# Mutating a nanobody against a Joostella CAP domain-containing protein

Target sequence: MKSYLYFLSLMLFLSVVSCGNDNIEDEMQQEELTIAVNEGLEQQVIQEVNKFRVSKGLNALAYSEDAYQYAEAQTHYMIRTGSLNHDSFDERASSLSKSTNAIKVAENVAKGYTTAKDVVEGWILSEGHYINLVGSYSHTAVSVAQNSEGVLYYTQIFIKDQIK

Starting nanobody, numbered sequentially: QVQLQESGGGLVQPGGSLRLSCAASGSISGFLELGWYRQPPGKQREWVATIIRNGGTVYADSVKGRFAISRDNAKNTVYLQMNDLKPEDTAVYYCNAYKSSDQSWGQGTQVTVSS

Nothing was measured in a laboratory: all structures and outcomes here are computed predictions.

## Thr57 to Lys, Tyr98 to Arg and Gln103 to Glu

Together, these mutations produced tighter predicted binding than the starting design. In CDR2, position 57 lost a backbone hydrogen bond to target Glu127. In CDR3, Tyr98 had packed against target Phe52, Lys56 and Ile124, whereas arginine hydrogen-bonded to Ser55, despite lying near the similarly charged Lys56. Gln103 had hydrogen-bonded to Ser55, while glutamate found no stable partner. No single mutation could be credited, and all three were carried forward in the new best design, the incumbent.

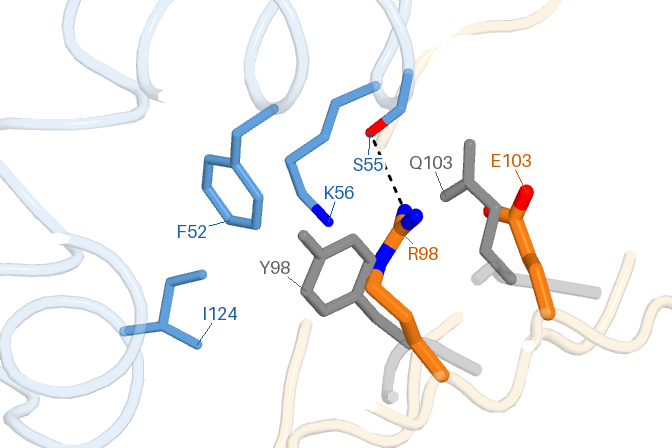
Tyr98 to Arg and Gln103 to Glu near target Phe52, Ser55, Lys56 and Ile124, with old side chains gray, new ones orange and target residues blue. The close-ups each come from a single predicted structure, whose polar contacts are dashed; the text follows the consensus of the predictions, so the two can differ.

## Ser100 to Val

Ser100 to Val, placed in the incumbent, appeared unfavorable to predicted binding. This CDR3 serine had hydrogen-bonded to target Lys117 and Glu121, while valine only grazed Glu121. A hydroxyl probably suited these charged neighbors better than a hydrocarbon. Serine stayed.

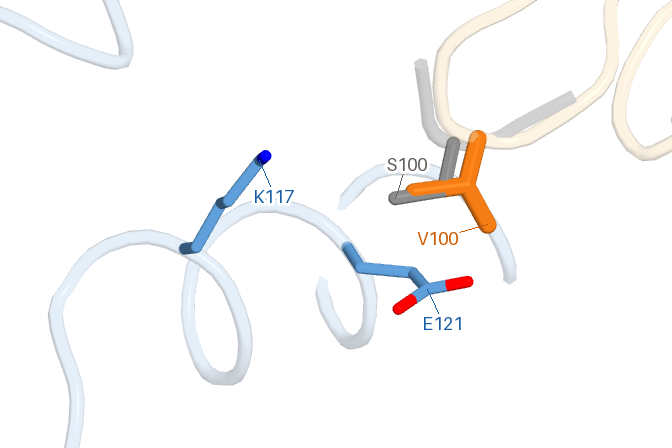
Ser100 to Val beside target Lys117 and Glu121.

## Glu33 to Arg, Thr50 to Ile and Arg53 to Tyr

With these mutations, the binder was predicted to hold the target far less firmly, and it had no reliable pose. Glu33 in CDR1 had formed a salt bridge with target Lys56 and, like binder Thr50, a hydrogen bond to Tyr130. Arg53 had rested against target Leu125. Reversing the charge beside Lys56 was a plausible cause, though untested alone. The incumbent stood.

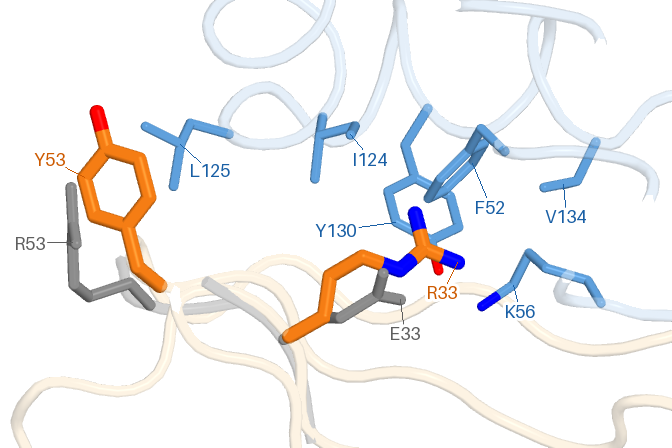
Glu33 to Arg and Arg53 to Tyr, overlaid on the incumbent's pose near target Phe52, Lys56, Leu125 and Tyr130.

## Ile52 to Glu, Arg53 to Tyr and Arg98 to Val

This combination produced much weaker predicted binding, with no dependable placement on the target. Ile52 in CDR2 had packed against target Leu125, Ser126 and Tyr130, a largely uncharged patch where a carboxylate might be costly to bury. The mutant also replaced Arg53, next to Leu125, and Arg98, which had bonded to Ser55, so the cause remained uncertain. None was kept.

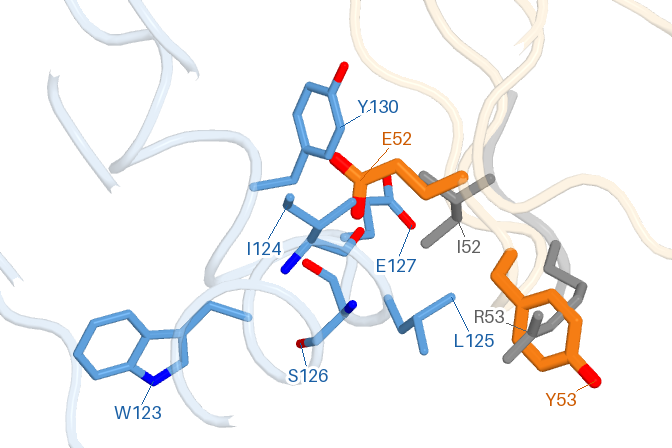
Ile52 to Glu and Arg53 to Tyr, overlaid on the incumbent's pose near target Leu125, Ser126, Glu127 and Tyr130.

## Gly56 to Leu

Gly56 to Leu seemed highly unfavorable to modelled binding. The CDR2 glycine had only brushed target Glu127. Leucine packed against it, but the pose shifted: framework Tyr37 and Trp47 lost interactions with target Lys56 while gaining others. The loop may have needed glycine's small size or backbone freedom, and glycine was retained.

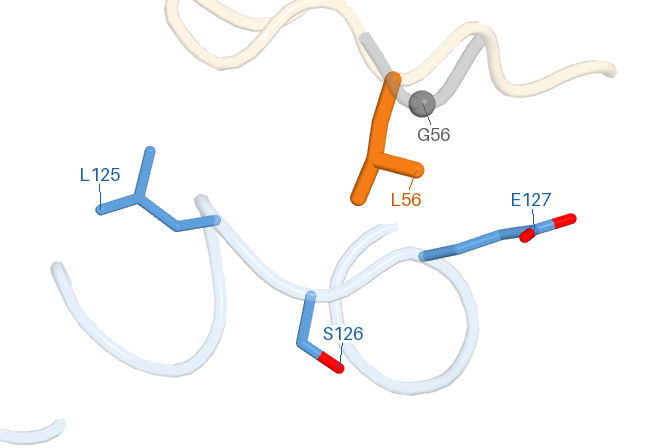
Gly56 to Leu near target Leu125, Ser126 and Glu127.

## Thr50 to Leu

With Thr50 to Leu, the binder's predicted hold was far weaker, and its position became uncertain. Threonine had both packed against target Tyr130 and hydrogen-bonded to it. Leucine is bulkier and lacks a hydroxyl, so either crowding or the missing bond could have been responsible. Thr50 remained.

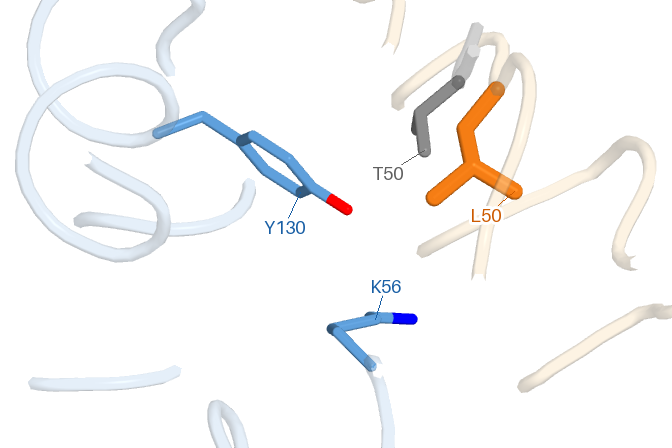
Thr50 to Leu with target Lys56 and Tyr130.

## Asn54 to Ile

Asn54 to Ile produced much weaker predicted binding and was discarded. The CDR2 asparagine had hydrogen-bonded to the backbone of target Leu125, whereas isoleucine scarcely reached that residue. A polar side chain probably suited this spot, since even a hydrophobic target residue has a polar backbone.

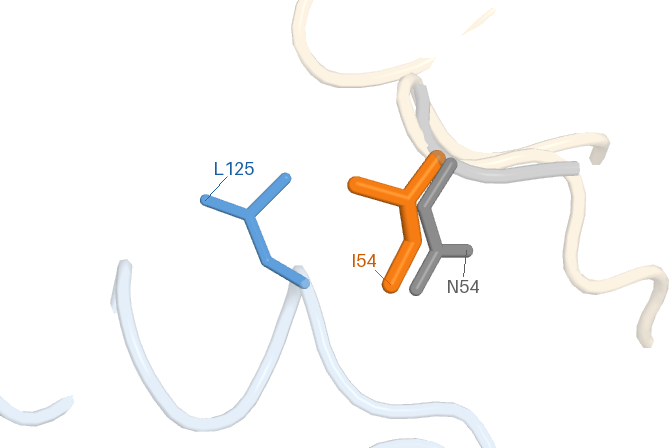
Asn54 to Ile beside target Leu125.

## Ile52 to Val

In the incumbent, Ile52 to Val appeared unfavorable to computed binding. Valine still packed against target Leu125 and Tyr130 but exchanged Ser126 for Ile124, and binder Arg53 lost contact with Leu125. Isoleucine's extra carbon seemingly helped seat CDR2 on this helix, and it stayed.

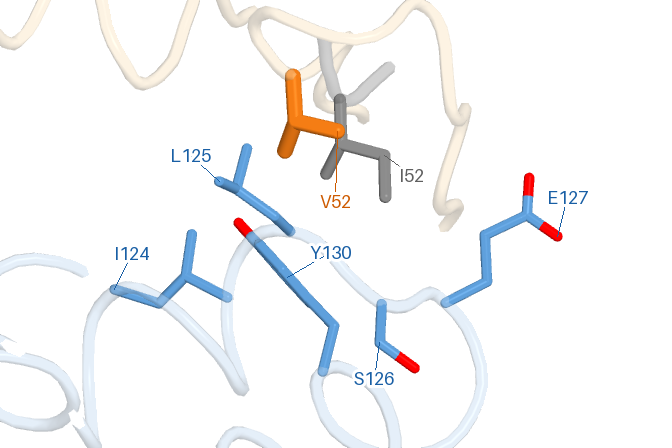
Ile52 to Val against target Ile124, Leu125, Ser126 and Tyr130.

## Leu32 to Ala

With Leu32 to Ala, the binder was predicted to hold the target more firmly. This CDR1 leucine had packed against target Glu121, Ile124 and Leu125, while alanine made only glancing contact. Elsewhere, binder Glu33, Trp47 and Ile52 gained packing against Ile124, Tyr130 and Glu127, respectively, and Arg98 was no longer close to target Lys56. Removing bulk may have let the surfaces settle together, although binder Asn54 and Ser100 each lost a hydrogen bond. This mutant became the incumbent.

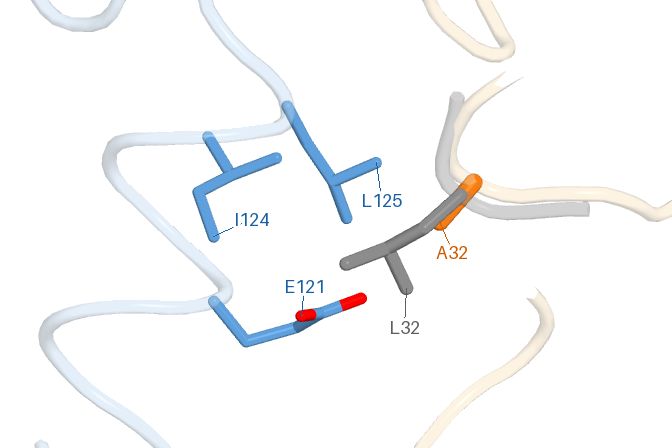
Leu32 to Ala facing target Glu121, Ile124 and Leu125.

## Thr50 to Val, Asn54 to Trp and Lys57 to Asn

These CDR2 mutations produced far weaker predicted binding and no trustworthy pose. Asn54 and Lys57 had been only lightly touching target Leu125 and Glu127, but Thr50 had been hydrogen-bonded to Tyr130. Valine matches threonine's shape without its hydroxyl, which made that bond a suspect, although the bulky tryptophan or the change at 57 could also have contributed. All were dropped.

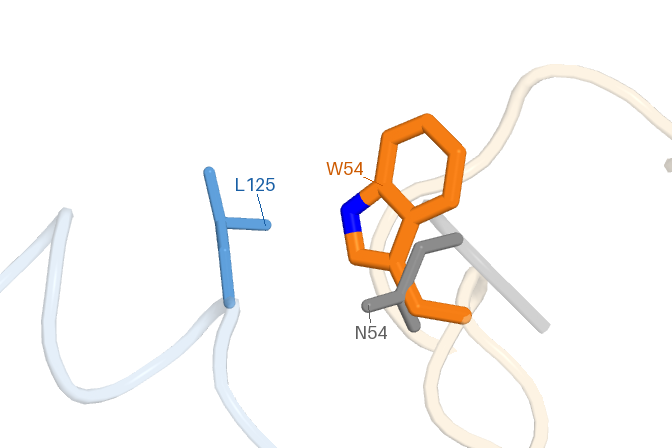
Asn54 to Trp beside target Leu125.

## Arg98 to Lys

Arg98 to Lys seemed unfavorable to predicted binding, despite preserving the charge. In the incumbent, arginine had formed a salt bridge with target Glu121. Lysine lost it and sat near the positive target Lys56. Arginine's longer reach and broad guanidinium group probably served Glu121 better, and it was retained.

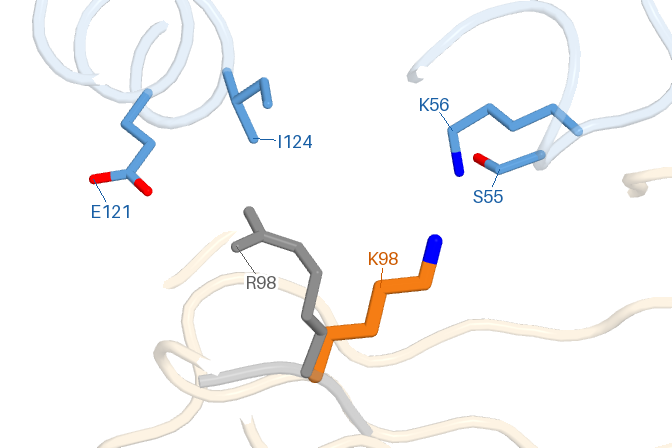
Arg98 to Lys with target Ser55, Lys56, Glu121 and Ile124.

## Val58 to Leu

With Val58 to Leu, the binder was expected to hold the target much less firmly, and no convincing pose emerged. This CDR2 valine had packed against target Tyr130. Both side chains are hydrophobic, so the difficulty probably lay in leucine's greater length or different branching. The incumbent was unchanged.

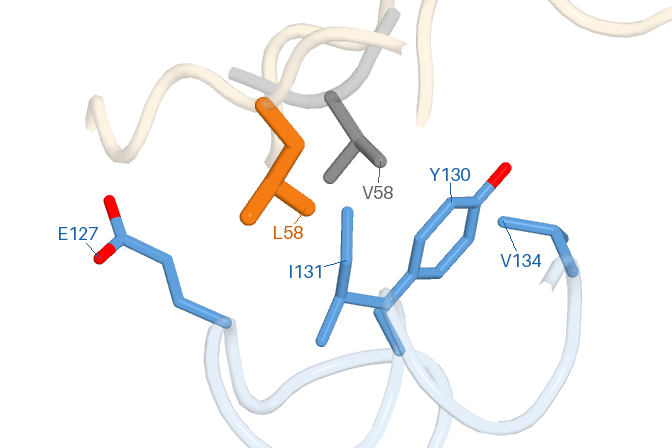
Val58 to Leu near target Glu127, Tyr130, Ile131 and Val134.

## Glu33 to Leu

Glu33 to Leu produced much weaker modelled binding. Leucine preserved the packing against target Phe52, Ile124 and Tyr130, but lost both the salt bridge to Lys56 and the hydrogen bond to Tyr130. Binder Tyr37 and Trp47 also lost interactions with Lys56. Together with the earlier mutant carrying Arg33, this suggested that the site needed the carboxylate as well as packing. Glutamate stayed.

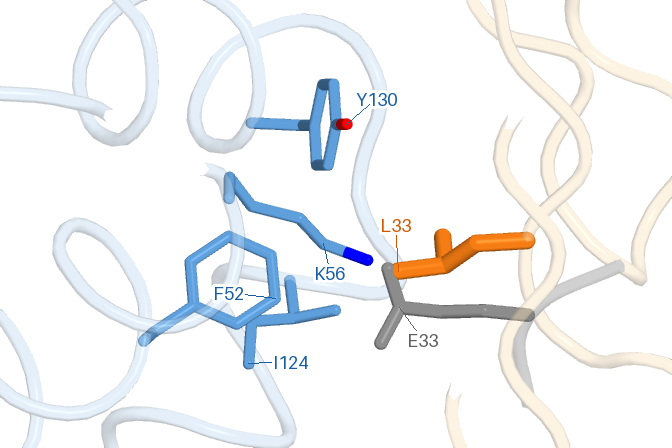
Glu33 to Leu among target Phe52, Lys56, Ile124 and Tyr130.

## Val58 to Pro

Val58 to Pro, placed in the incumbent, appeared favorable to predicted binding. Where valine had packed against target Tyr130 alone, proline also met Glu127 and Ile131. Binder Trp47 reached Ile131 too, and Asn54 regained its hydrogen bond to the Leu125 backbone, though Tyr37 and Trp47 gave up interactions with target Lys56. The compact, rigid ring probably fitted this helix face better than either valine or leucine. This mutant became the incumbent.

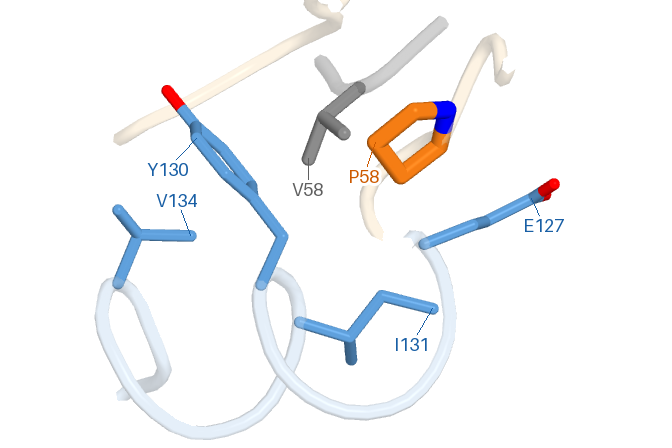
Val58 to Pro near target Glu127, Tyr130, Ile131 and Val134.

## Asn54 to Ile, alongside Ala32 and Pro58

In this background, with Asn54 to Ile, the binder was predicted to hold the target less firmly. Isoleucine now packed against target Leu125, but the hydrogen bond to its backbone was lost, as was binder Ile52's contact with Ser126. The new packing may have softened the penalty relative to the earlier attempt. Asparagine was kept.

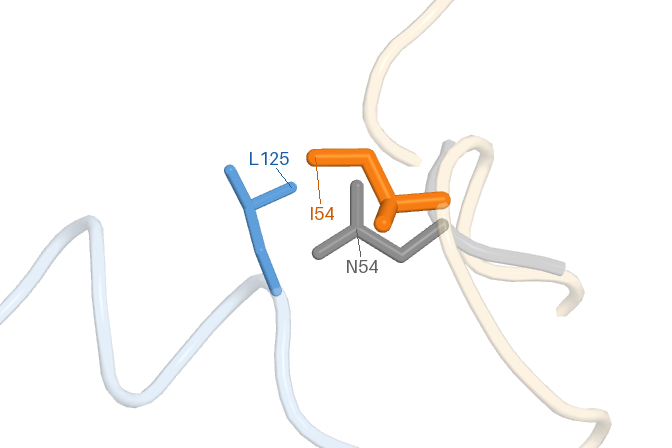
Asn54 to Ile next to target Leu125.

## Asn96 to Ala

Asn96 to Ala produced far weaker predicted binding and was discarded. At the base of CDR3, asparagine had hydrogen-bonded to target Lys56. Alanine made no lasting contact, and binder Arg53 lost its packing against Leu125. Earlier incumbents had managed without that hydrogen bond, so asparagine may also have supported the binder's own shape.

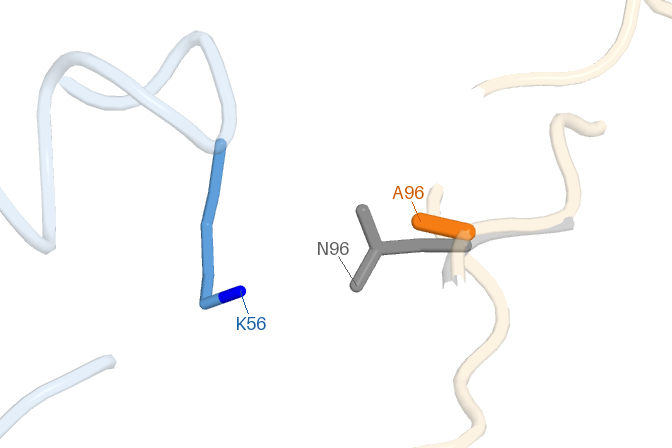
Asn96 to Ala beside target Lys56.

## The final design and what the predictions favored

The best design carried Leu32 to Ala, Thr57 to Lys, Val58 to Pro, Tyr98 to Arg and Gln103 to Glu. Its interface was confidently modelled, and its predicted binding was far better than the starting nanobody's.

Final sequence: QVQLQESGGGLVQPGGSLRLSCAASGSISGFAELGWYRQPPGKQREWVATIIRNGGKPYADSVKGRFAISRDNAKNTVYLQMNDLKPEDTAVYYCNARKSSDESWGQGTQVTVSS

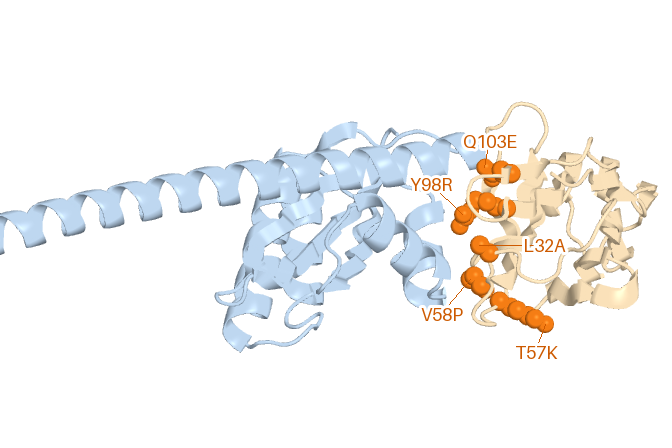
The final complex, with the target pale blue, the binder pale orange and side chains differing from the start as orange spheres.

Around target Lys56, the predictions favored acidic and polar partners. Binder Glu33 and Glu103 formed salt bridges with it, Asn96 added a hydrogen bond, and Tyr37 and Trp105 packed alongside. Target Glu121 was better served by arginine than lysine at binder position 98.

Around target Tyr130, they favored hydrogen bonds from binder Glu33 and Thr50, surrounded by closely fitted hydrophobic side chains: Trp47, Ile52 and Pro58. This packing extended to target Leu125, Ile131 and Val134, with binder Asn54 bonding to the Leu125 backbone. Binder position 32 did better with alanine than leucine.

The predictions argued against hydrophobic replacements for the binder's polar Glu33, Thr50, Asn54 and Ser100, against trimming Ile52 or Asn96, and against the bulk of leucine at positions 56 and 58.